Mutating a minibinder against a DUF1801 protein

Our target is a DUF1801 domain-containing protein from an unclassified Modestobacter.

Target sequence: MSAPAPPDEIQQLLAGHPLAVARATLDLRDLLRTAYPELQERVRTGWHSTNHRHPQAGFVCGLFPRDTGVTLVFERGTQLPDPEGLLRGTGRTVRSLEFVAAPTPEAADAVAEFVHQAIALGRRSNLR

Starting binder: MEKVTKEEFKEDFKEYVDFFDENMDDAPESLKERYKEILKIKDPDELLKELRELMLEWIDLGR

Computed backbone of the complex, before any changes:
Amino acid sequence: MSAPAPPDEIQQLLAGHPLAVARATLDLRDLLRTAYPELQERVRTGWHSTNHRHPQAGFVCGLFPRDTGVTLVFERGTQLPDPEGLLRGTGRTVRSLEFVAAPTPEAADAVAEFVHQAIALGRRSNLR
Amino acid sequence: MEKVTKEEFKEDFKEYVDFFDENMDDAPESLKERYKEILKIKDPDELLKELRELMLEWIDLGR
Repeated sequence: MSAPAPPDEIQQLLAGHPLAVARATLDLRDLLRTAYPELQERVRTGWHSTNHRHPQAGFVCGLFPRDTGVTLVFERGTQLPDPEGLLRGTGRTVRSLEFVAAPTPEAADAVAEFVHQAIALGRRSNLR
Repeated sequence: MEKVTKEEFKEDFKEYVDFFDENMDDAPESLKERYKEILKIKDPDELLKELRELMLEWIDLGR
């Protein structure tokens, strides 16, 4: 069973962010916790983010609250199927999504699918 | 203001350096210069904050 990060750590992470950013971050966090309860959540102080790890797949994604929105980061994002071209980034591995408000239902479905694929990718990599 | 423990700093700093070592060859020269200046910062909390901002700026350059 995954463990959520302590509530006071989440509150401290989001303190000092606009209410809209905090709400968007919490909505994405709730999506991850609800859809993928096996993910282990840590607040990373030096990254100012939440880290979401699968027991078998390792790192899956992170939430990075910012001044005007929250960035959802996939470390191996270039390897995720993205036929609609939703992921942002030009680096060799990392891709991301940006949210300035709570995700629409369509965006929430896309996030859930990217997370599913990130878990599957990590499980395949770790079986070797 | 969030402050890191010594153990958090070691873990986080190593991971930031690994990220930049993997990605910096393709970065614009201005980002490379900022990275060099950021590494001169002595305060661990300020150093990590600046590394985070540089990483996110790098990610934002994607379209």

All the structures and binding effects here are computed rather than measured, and they may be mistaken.

We begin by changing the binder's aspartate 12 to asparagine and leucine 48 to lysine. Asp12, in helix 1, forms a salt bridge with the target's Arg44 and hydrogen bonds to its Gly46 backbone and Trp47. Leu48, in helix 3, rests on Gly46. This mutant is predicted to bind much more weakly than the start, and it cannot be placed reliably on the target. Losing a negative charge and adding a positive one near Arg44 could both contribute.

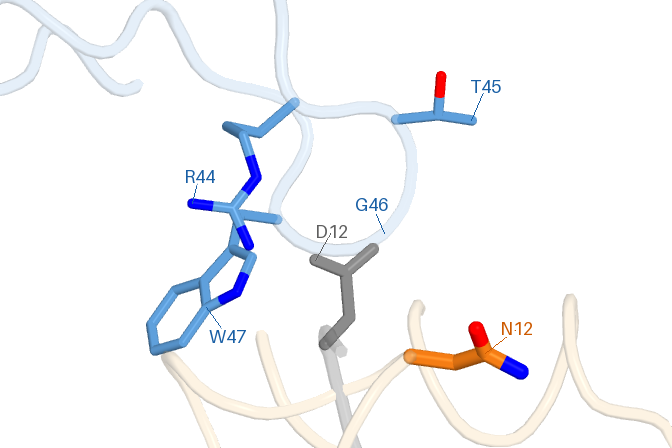
Aspartate 12 to asparagine, overlaid on the earlier pose near target Arg44, Thr45, Gly46 and Trp47, with the old side chain gray, the new one orange and target residues blue. Dashes in these pictures mark polar contacts in a single prediction; the text follows the consensus of the predictions, so the two can differ.

Back on the starting binder, we take glutamate 11 to aspartate and arginine 52 to histidine. Glu11 pairs with the target's Arg42 and Arg44, while Arg52 reaches from helix 3 to hydrogen bond with the target backbone at Trp47, His48 and Pro65. The modelled interaction gets far weaker, with no dependable pose. Both replacements are shorter, so either may fall short of its partners.

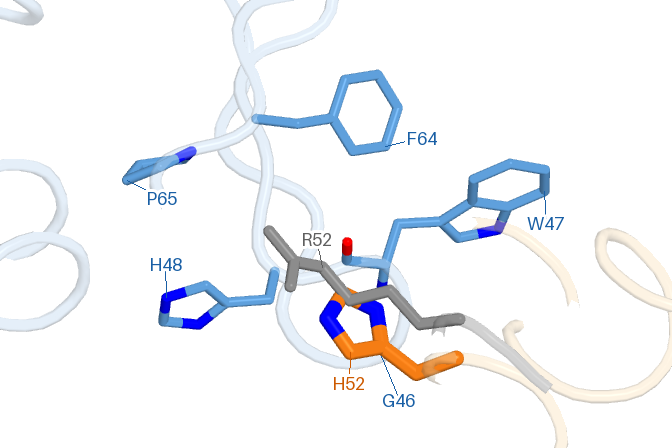
Arginine 52 to histidine, with target Gly46, Trp47, His48, Phe64 and Pro65.

Now consider glutamate 2 to arginine with phenylalanine 19 to tryptophan. Glu2, in the opening loop, only grazes the target's Gln12 and Thr45, and Phe19, in helix 1, just brushes its Val94. The pair is predicted to be beneficial and becomes the running best. Arg2 hydrogen bonds to Thr45, and Trp19 lies against the target's Trp47 and Val94 while hydrogen bonding to its Glu75. The binder's Asp25 and Arg63 also engage the target's Arg92 and Arg88, respectively. Larger side chains seem to close gaps here, though we cannot divide the credit.

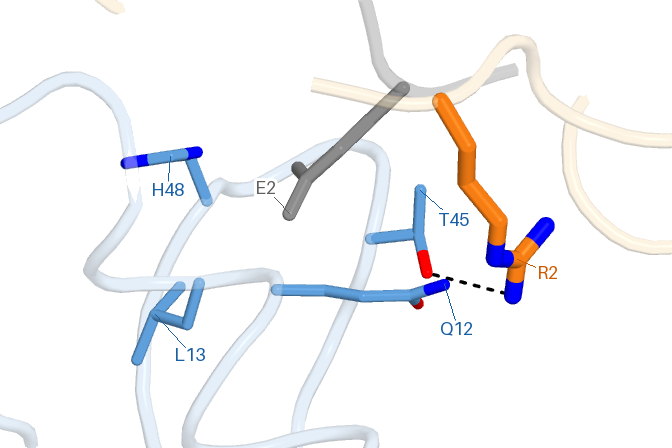
Glutamate 2 to arginine, with target Gln12, Leu13, Thr45 and His48.

On that design we change valine 4 to methionine and tryptophan 19 to lysine. Val4 is a loop residue resting on the target's Thr45, and Trp19 spans its Trp47, Val94 and Glu75. Predicted binding is much weaker, and the pose becomes uncertain. Lysine could in principle pair with Glu75, but it lacks the broad face of an aromatic ring. The longer Met4 may also fit poorly.

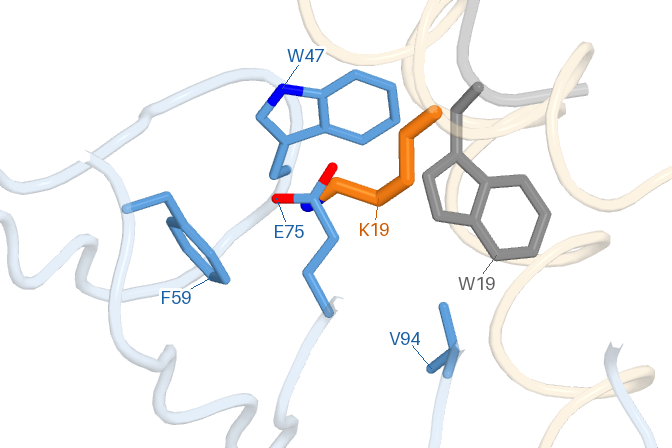
Tryptophan 19 to lysine, with target Trp47, Phe59, Glu75 and Val94.

In helix 3, we take methionine 55 to lysine and leucine 56 to aspartate. Met55 sits against the target's Trp47 and Phe64, and Leu56 against its Phe64 and Arg66. These mutations are predicted to be strongly deleterious, leaving no trustworthy pose. Burying charges against an aromatic patch means stripping away their water, a likely cost even with Arg66 near the aspartate.

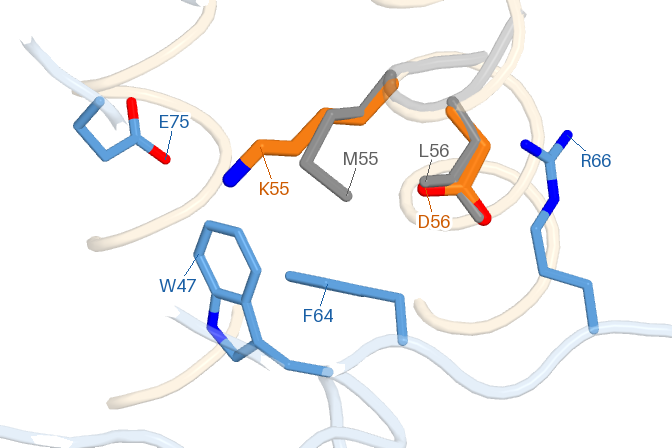
Leucine 56 to aspartate and methionine 55 to lysine, overlaid on the earlier pose beside target Trp47, Phe64, Arg66 and Glu75.

Next come methionine 55 to glutamine and arginine 63 to serine. Met55 covers that aromatic patch, while Arg63, at the binder's tail, leans on the target's Arg88 and forms a salt bridge with its Glu98. The mutant is predicted to bind far more weakly, and its placement is unreliable. Glutamine is about methionine's size, so its polarity may be the trouble, but serine also gives up the tail's charged side chain.

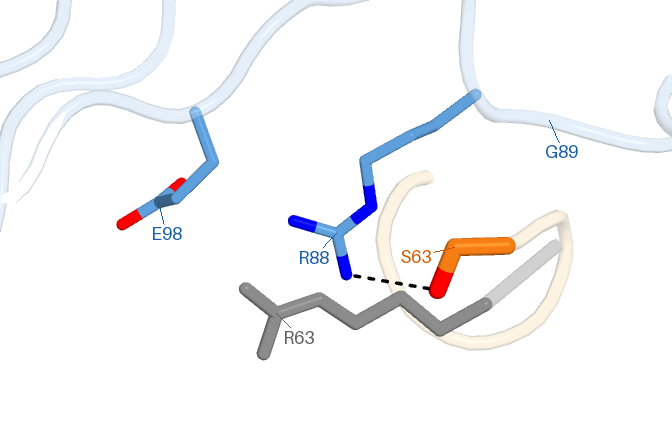
Arginine 63 to serine, with target Arg88, Gly89 and Glu98.

What about lysine 3 to proline, in the opening loop, and glutamate 53 to lysine, in helix 3? Neither original residue keeps in contact with the target. The modelled interaction gets stronger, so both mutations join the running best. The new residues make no lasting contact either, so contacts do not explain the gain. Proline might stiffen the loop, but that is conjecture.

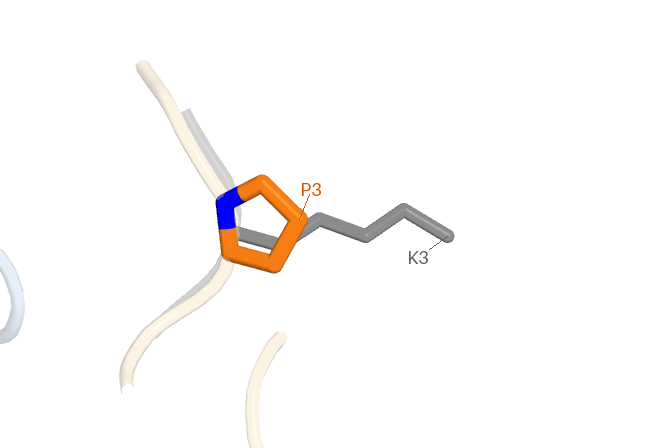
Lysine 3 to proline, with no target residue near enough to draw.

We then change arginine 52 to valine and leucine 61 to threonine. Arg52 holds the target backbone at Trp47, His48 and Pro65, and the backbone of Leu61, in the tail, hydrogen bonds to the target's Thr90. Binding is predicted to be much weaker. Val52 nestles against Trp47 and Phe64 but has no side-chain hydrogen bond to offer, and Thr61 hardly reaches Thr90. The binder's Arg2, Glu11 and Asp12 also lose polar contacts, suggesting that the interface loosens more widely.

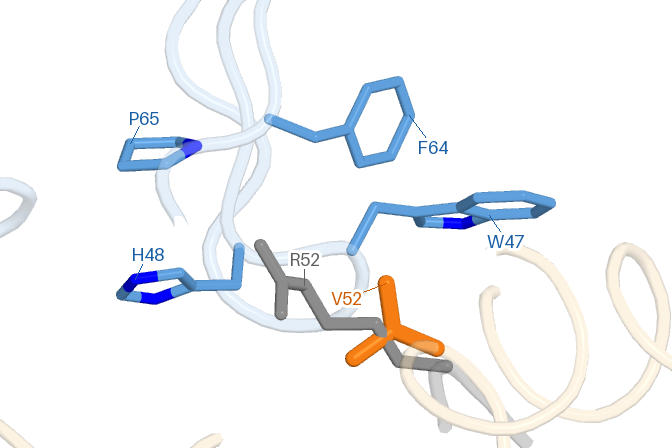
Arginine 52 to valine, with target Trp47, His48, Phe64 and Pro65.

Along helix 1, we try glutamate 15 to valine and asparagine 23 to aspartate. Glu15 pairs with the target's Arg44 and lies on its Trp47, while Asn23 hydrogen bonds to its Thr93. This mutant is predicted to bind more weakly than the running best. Asp23 adds hydrogen bonds to the target backbone from Arg92 to Val94. Val15 still touches Trp47 but gives up the salt bridge, and the binder's Trp19 loses Trp47 and Glu75. Those losses may outweigh the new bonds.

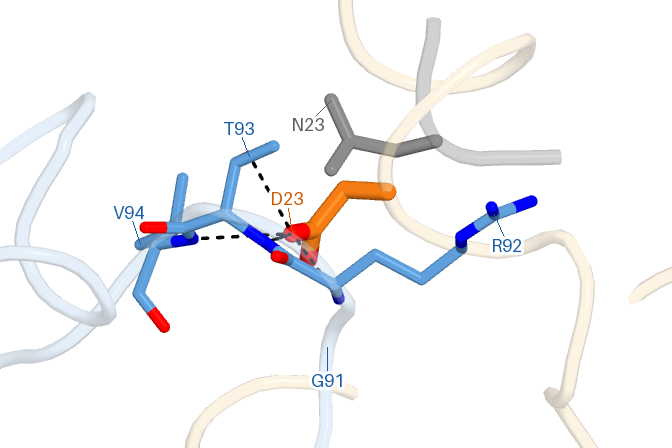
Asparagine 23 to aspartate, with target Gly91, Arg92, Thr93 and Val94.

Now we take arginine 52 to serine and arginine 63 to threonine. Arg52 bonds to the target backbone, and Arg63 meets the target's Arg88 and Glu98. The prediction is a large drop in binding. Ser52 only skims Gly46 and Trp47, and Thr63 keeps Arg88 but loses the salt bridge. Histidine, valine and serine at position 52 have each accompanied a steep predicted decline. That points to arginine's reach and hydrogen bond donors, although a second mutation was always present.

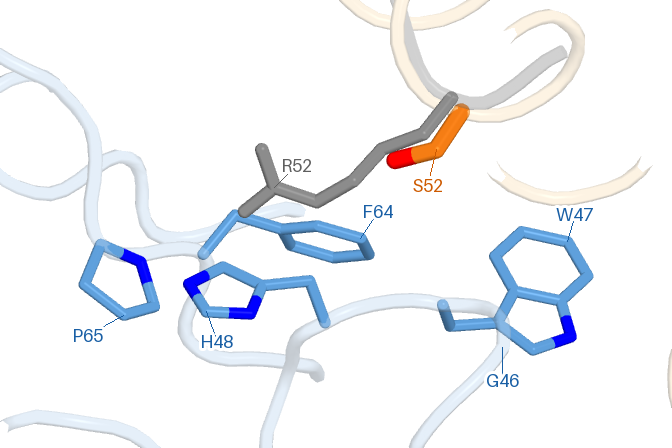
Arginine 52 to serine, with target Gly46, Trp47, His48, Phe64 and Pro65.

Our next mutant has methionine 1 to alanine and methionine 55 to phenylalanine. Met1 lies on the target's Thr45 and His48, and Met55 on its Trp47 and Phe64. It is predicted to bind more tightly, and we carry it forward as the running best. Ala1 scarcely touches His48, while Phe55 keeps both aromatic partners, plausibly fitting them better with its flat ring. The binder's Glu8 and Glu15 gain hydrogen bonds to the target's Thr45 and Trp47, respectively, although Trp19 lets go of Trp47 and Glu75. Either mutation could contribute.

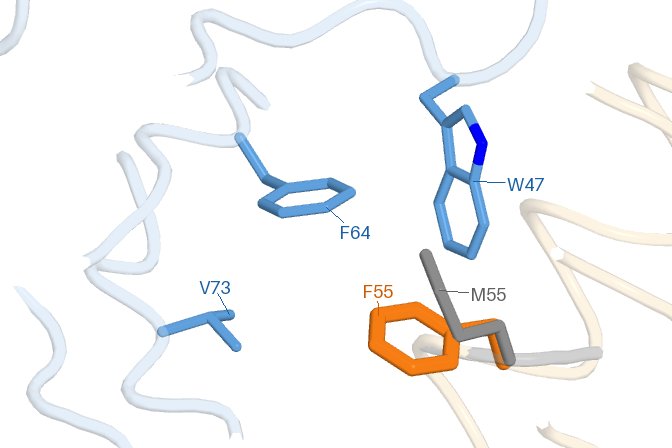
Methionine 55 to phenylalanine, with target Trp47, Phe64 and Val73.

From here we change arginine 2 to proline and phenylalanine 55 to methionine. Arg2 hydrogen bonds to the target's Thr45, and Phe55 meets its Trp47 and Phe64. The modelled interaction gets weaker. Pro2 touches the target's Gln12 instead, and Met55 keeps the aromatic contacts. The binder's Trp19 regains Trp47 and Glu75, but Glu15 loses its hydrogen bond to Trp47 and Asp26 its salt bridge with the target's Arg92. This fits a preference for phenylalanine, though losing Arg2 could also explain it.

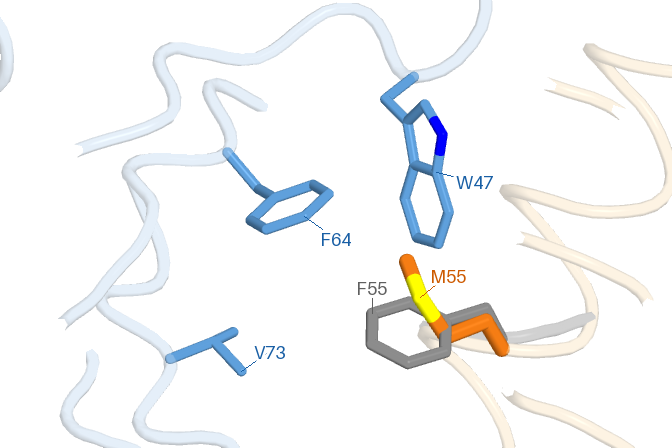
Phenylalanine 55 to methionine, with target Trp47, Phe64 and Val73.

Take glutamate 8 to arginine together with leucine 61 to valine. Glu8, in helix 1, hydrogen bonds to the target's Thr45, while Leu61 only brushes its Gly89 and Thr90. The pair is predicted to be highly deleterious. Both new residues make only glancing contact, and the binder's Arg2 and Val4 come away from Thr45 as well. The charge reversal may disturb the whole cluster around that threonine, though Val61 could play a part.

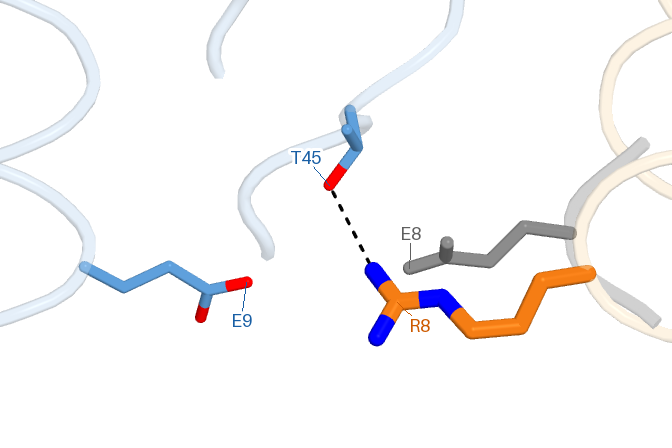
Glutamate 8 to arginine, with target Glu9 and Thr45.

We turn to phenylalanine 55 to leucine and aspartate 60 to glutamine. Phe55 sits on the target's Trp47 and Phe64. Asp60, also in helix 3, forms a salt bridge with the target's Arg66 but lies near its similarly charged Glu98. This mutant is predicted to bind much more weakly. Leu55 keeps both aromatic partners, and Gln60 hydrogen bonds to the target's Thr71 and Glu98. Yet the Arg66 bridge disappears, as does the bond from the binder's Arg52 to the His48 backbone. Relieving the repulsion apparently cannot make up for the lost bridge, the lost ring, or both.

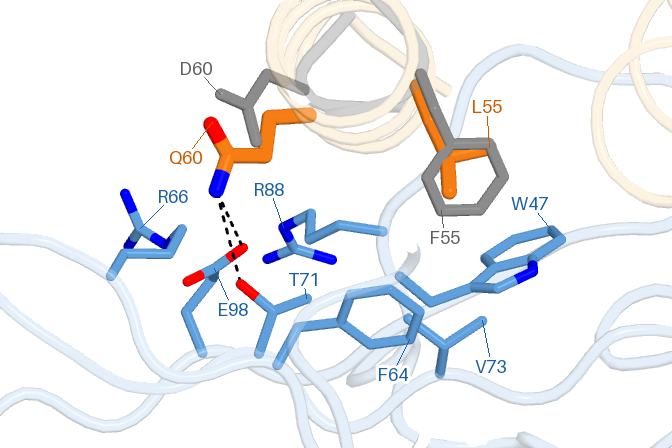
Aspartate 60 to glutamine and phenylalanine 55 to leucine, with target Trp47, Phe64, Arg66, Thr71, Val73, Arg88 and Glu98.

In helix 1, we change tyrosine 16 to phenylalanine and aspartate 26 to threonine. Tyr16 lies on the target's Gly46 and Trp47 and hydrogen bonds to the Gly46 backbone, while Asp26 pairs with the target's Arg92. The modelled interaction weakens sharply. Phe16 keeps Trp47 but has no hydroxyl for Gly46, and Thr26 makes only faint contact with Arg92. Each mutation removes a polar anchor, and either loss could matter.

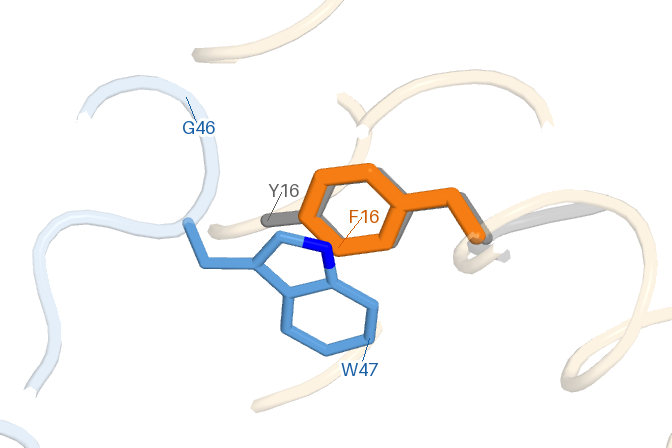
Tyrosine 16 to phenylalanine, with target Gly46 and Trp47.

Then we have glutamate 22 to glutamine and leucine 61 to histidine. Glu22, in helix 1, grazes the target's Thr93, and Leu61 grazes its Gly89 and Thr90. The change is predicted to be neutral, and the running best stays as it is. Neither new residue holds a contact, suggesting that these side chains are peripheral. That also hints that the earlier predicted losses involving position 61 owed more to the accompanying mutations.

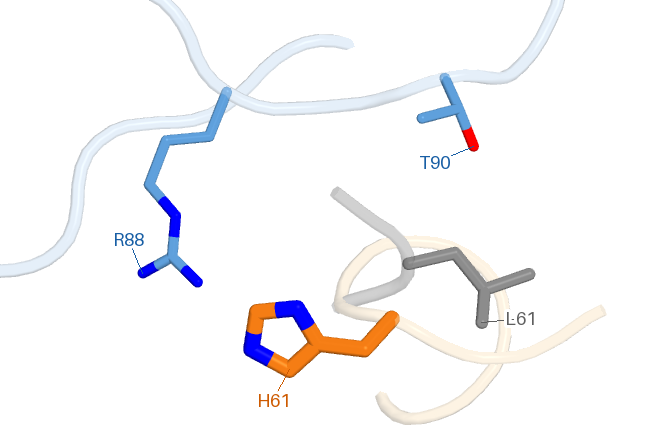
Leucine 61 to histidine, with target Arg88 and Thr90.

The best design overall carries methionine 1 to alanine, glutamate 2 to arginine, lysine 3 to proline, phenylalanine 19 to tryptophan, glutamate 53 to lysine and methionine 55 to phenylalanine. It is predicted to bind far more tightly than the start, with a confidently modelled interface.

Best design: ARPVTKEEFKEDFKEYVDWFDENMDDAPESLKERYKEILKIKDPDELLKELRKLFLEWIDLGR

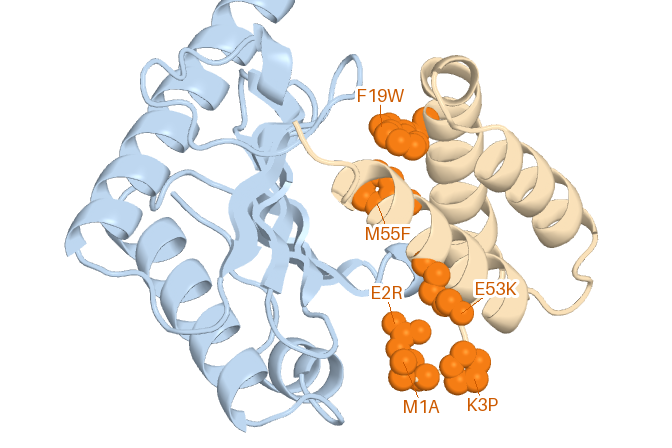
The whole final complex, with the target pale blue, the binder pale orange and side chains that differ from the start as orange spheres.

So what does this target want? Remembering that the mutations came in pairs, the predictions favor a hydrophobic center over the target's Trp47, Phe64 and Val94, supplied by the binder's Phe55, Leu56, Ile59 and Trp19. Beside it they favor side chains that can bond to exposed target backbone: Asp12 and Tyr16 for Gly46, and the long Arg52 for Trp47, His48 and Pro65.

Around that center, they favor acids facing the target's arginines: Glu11 for Arg42, Glu11, Asp12 and Glu15 for Arg44, Asp26 for Arg92, and Asp60 for Arg66. The target's Thr45 suits hydrogen bonding partners such as the binder's Arg2 and Glu8, with Val4 alongside. Binder positions 22 and 61 appear more tolerant. The predictions argue against charged or polar residues in the hydrophobic center, shorter side chains at position 52, dropping the hydroxyl at 16, and neutralizing or reversing those acids, even when the replacement brings new contacts of its own.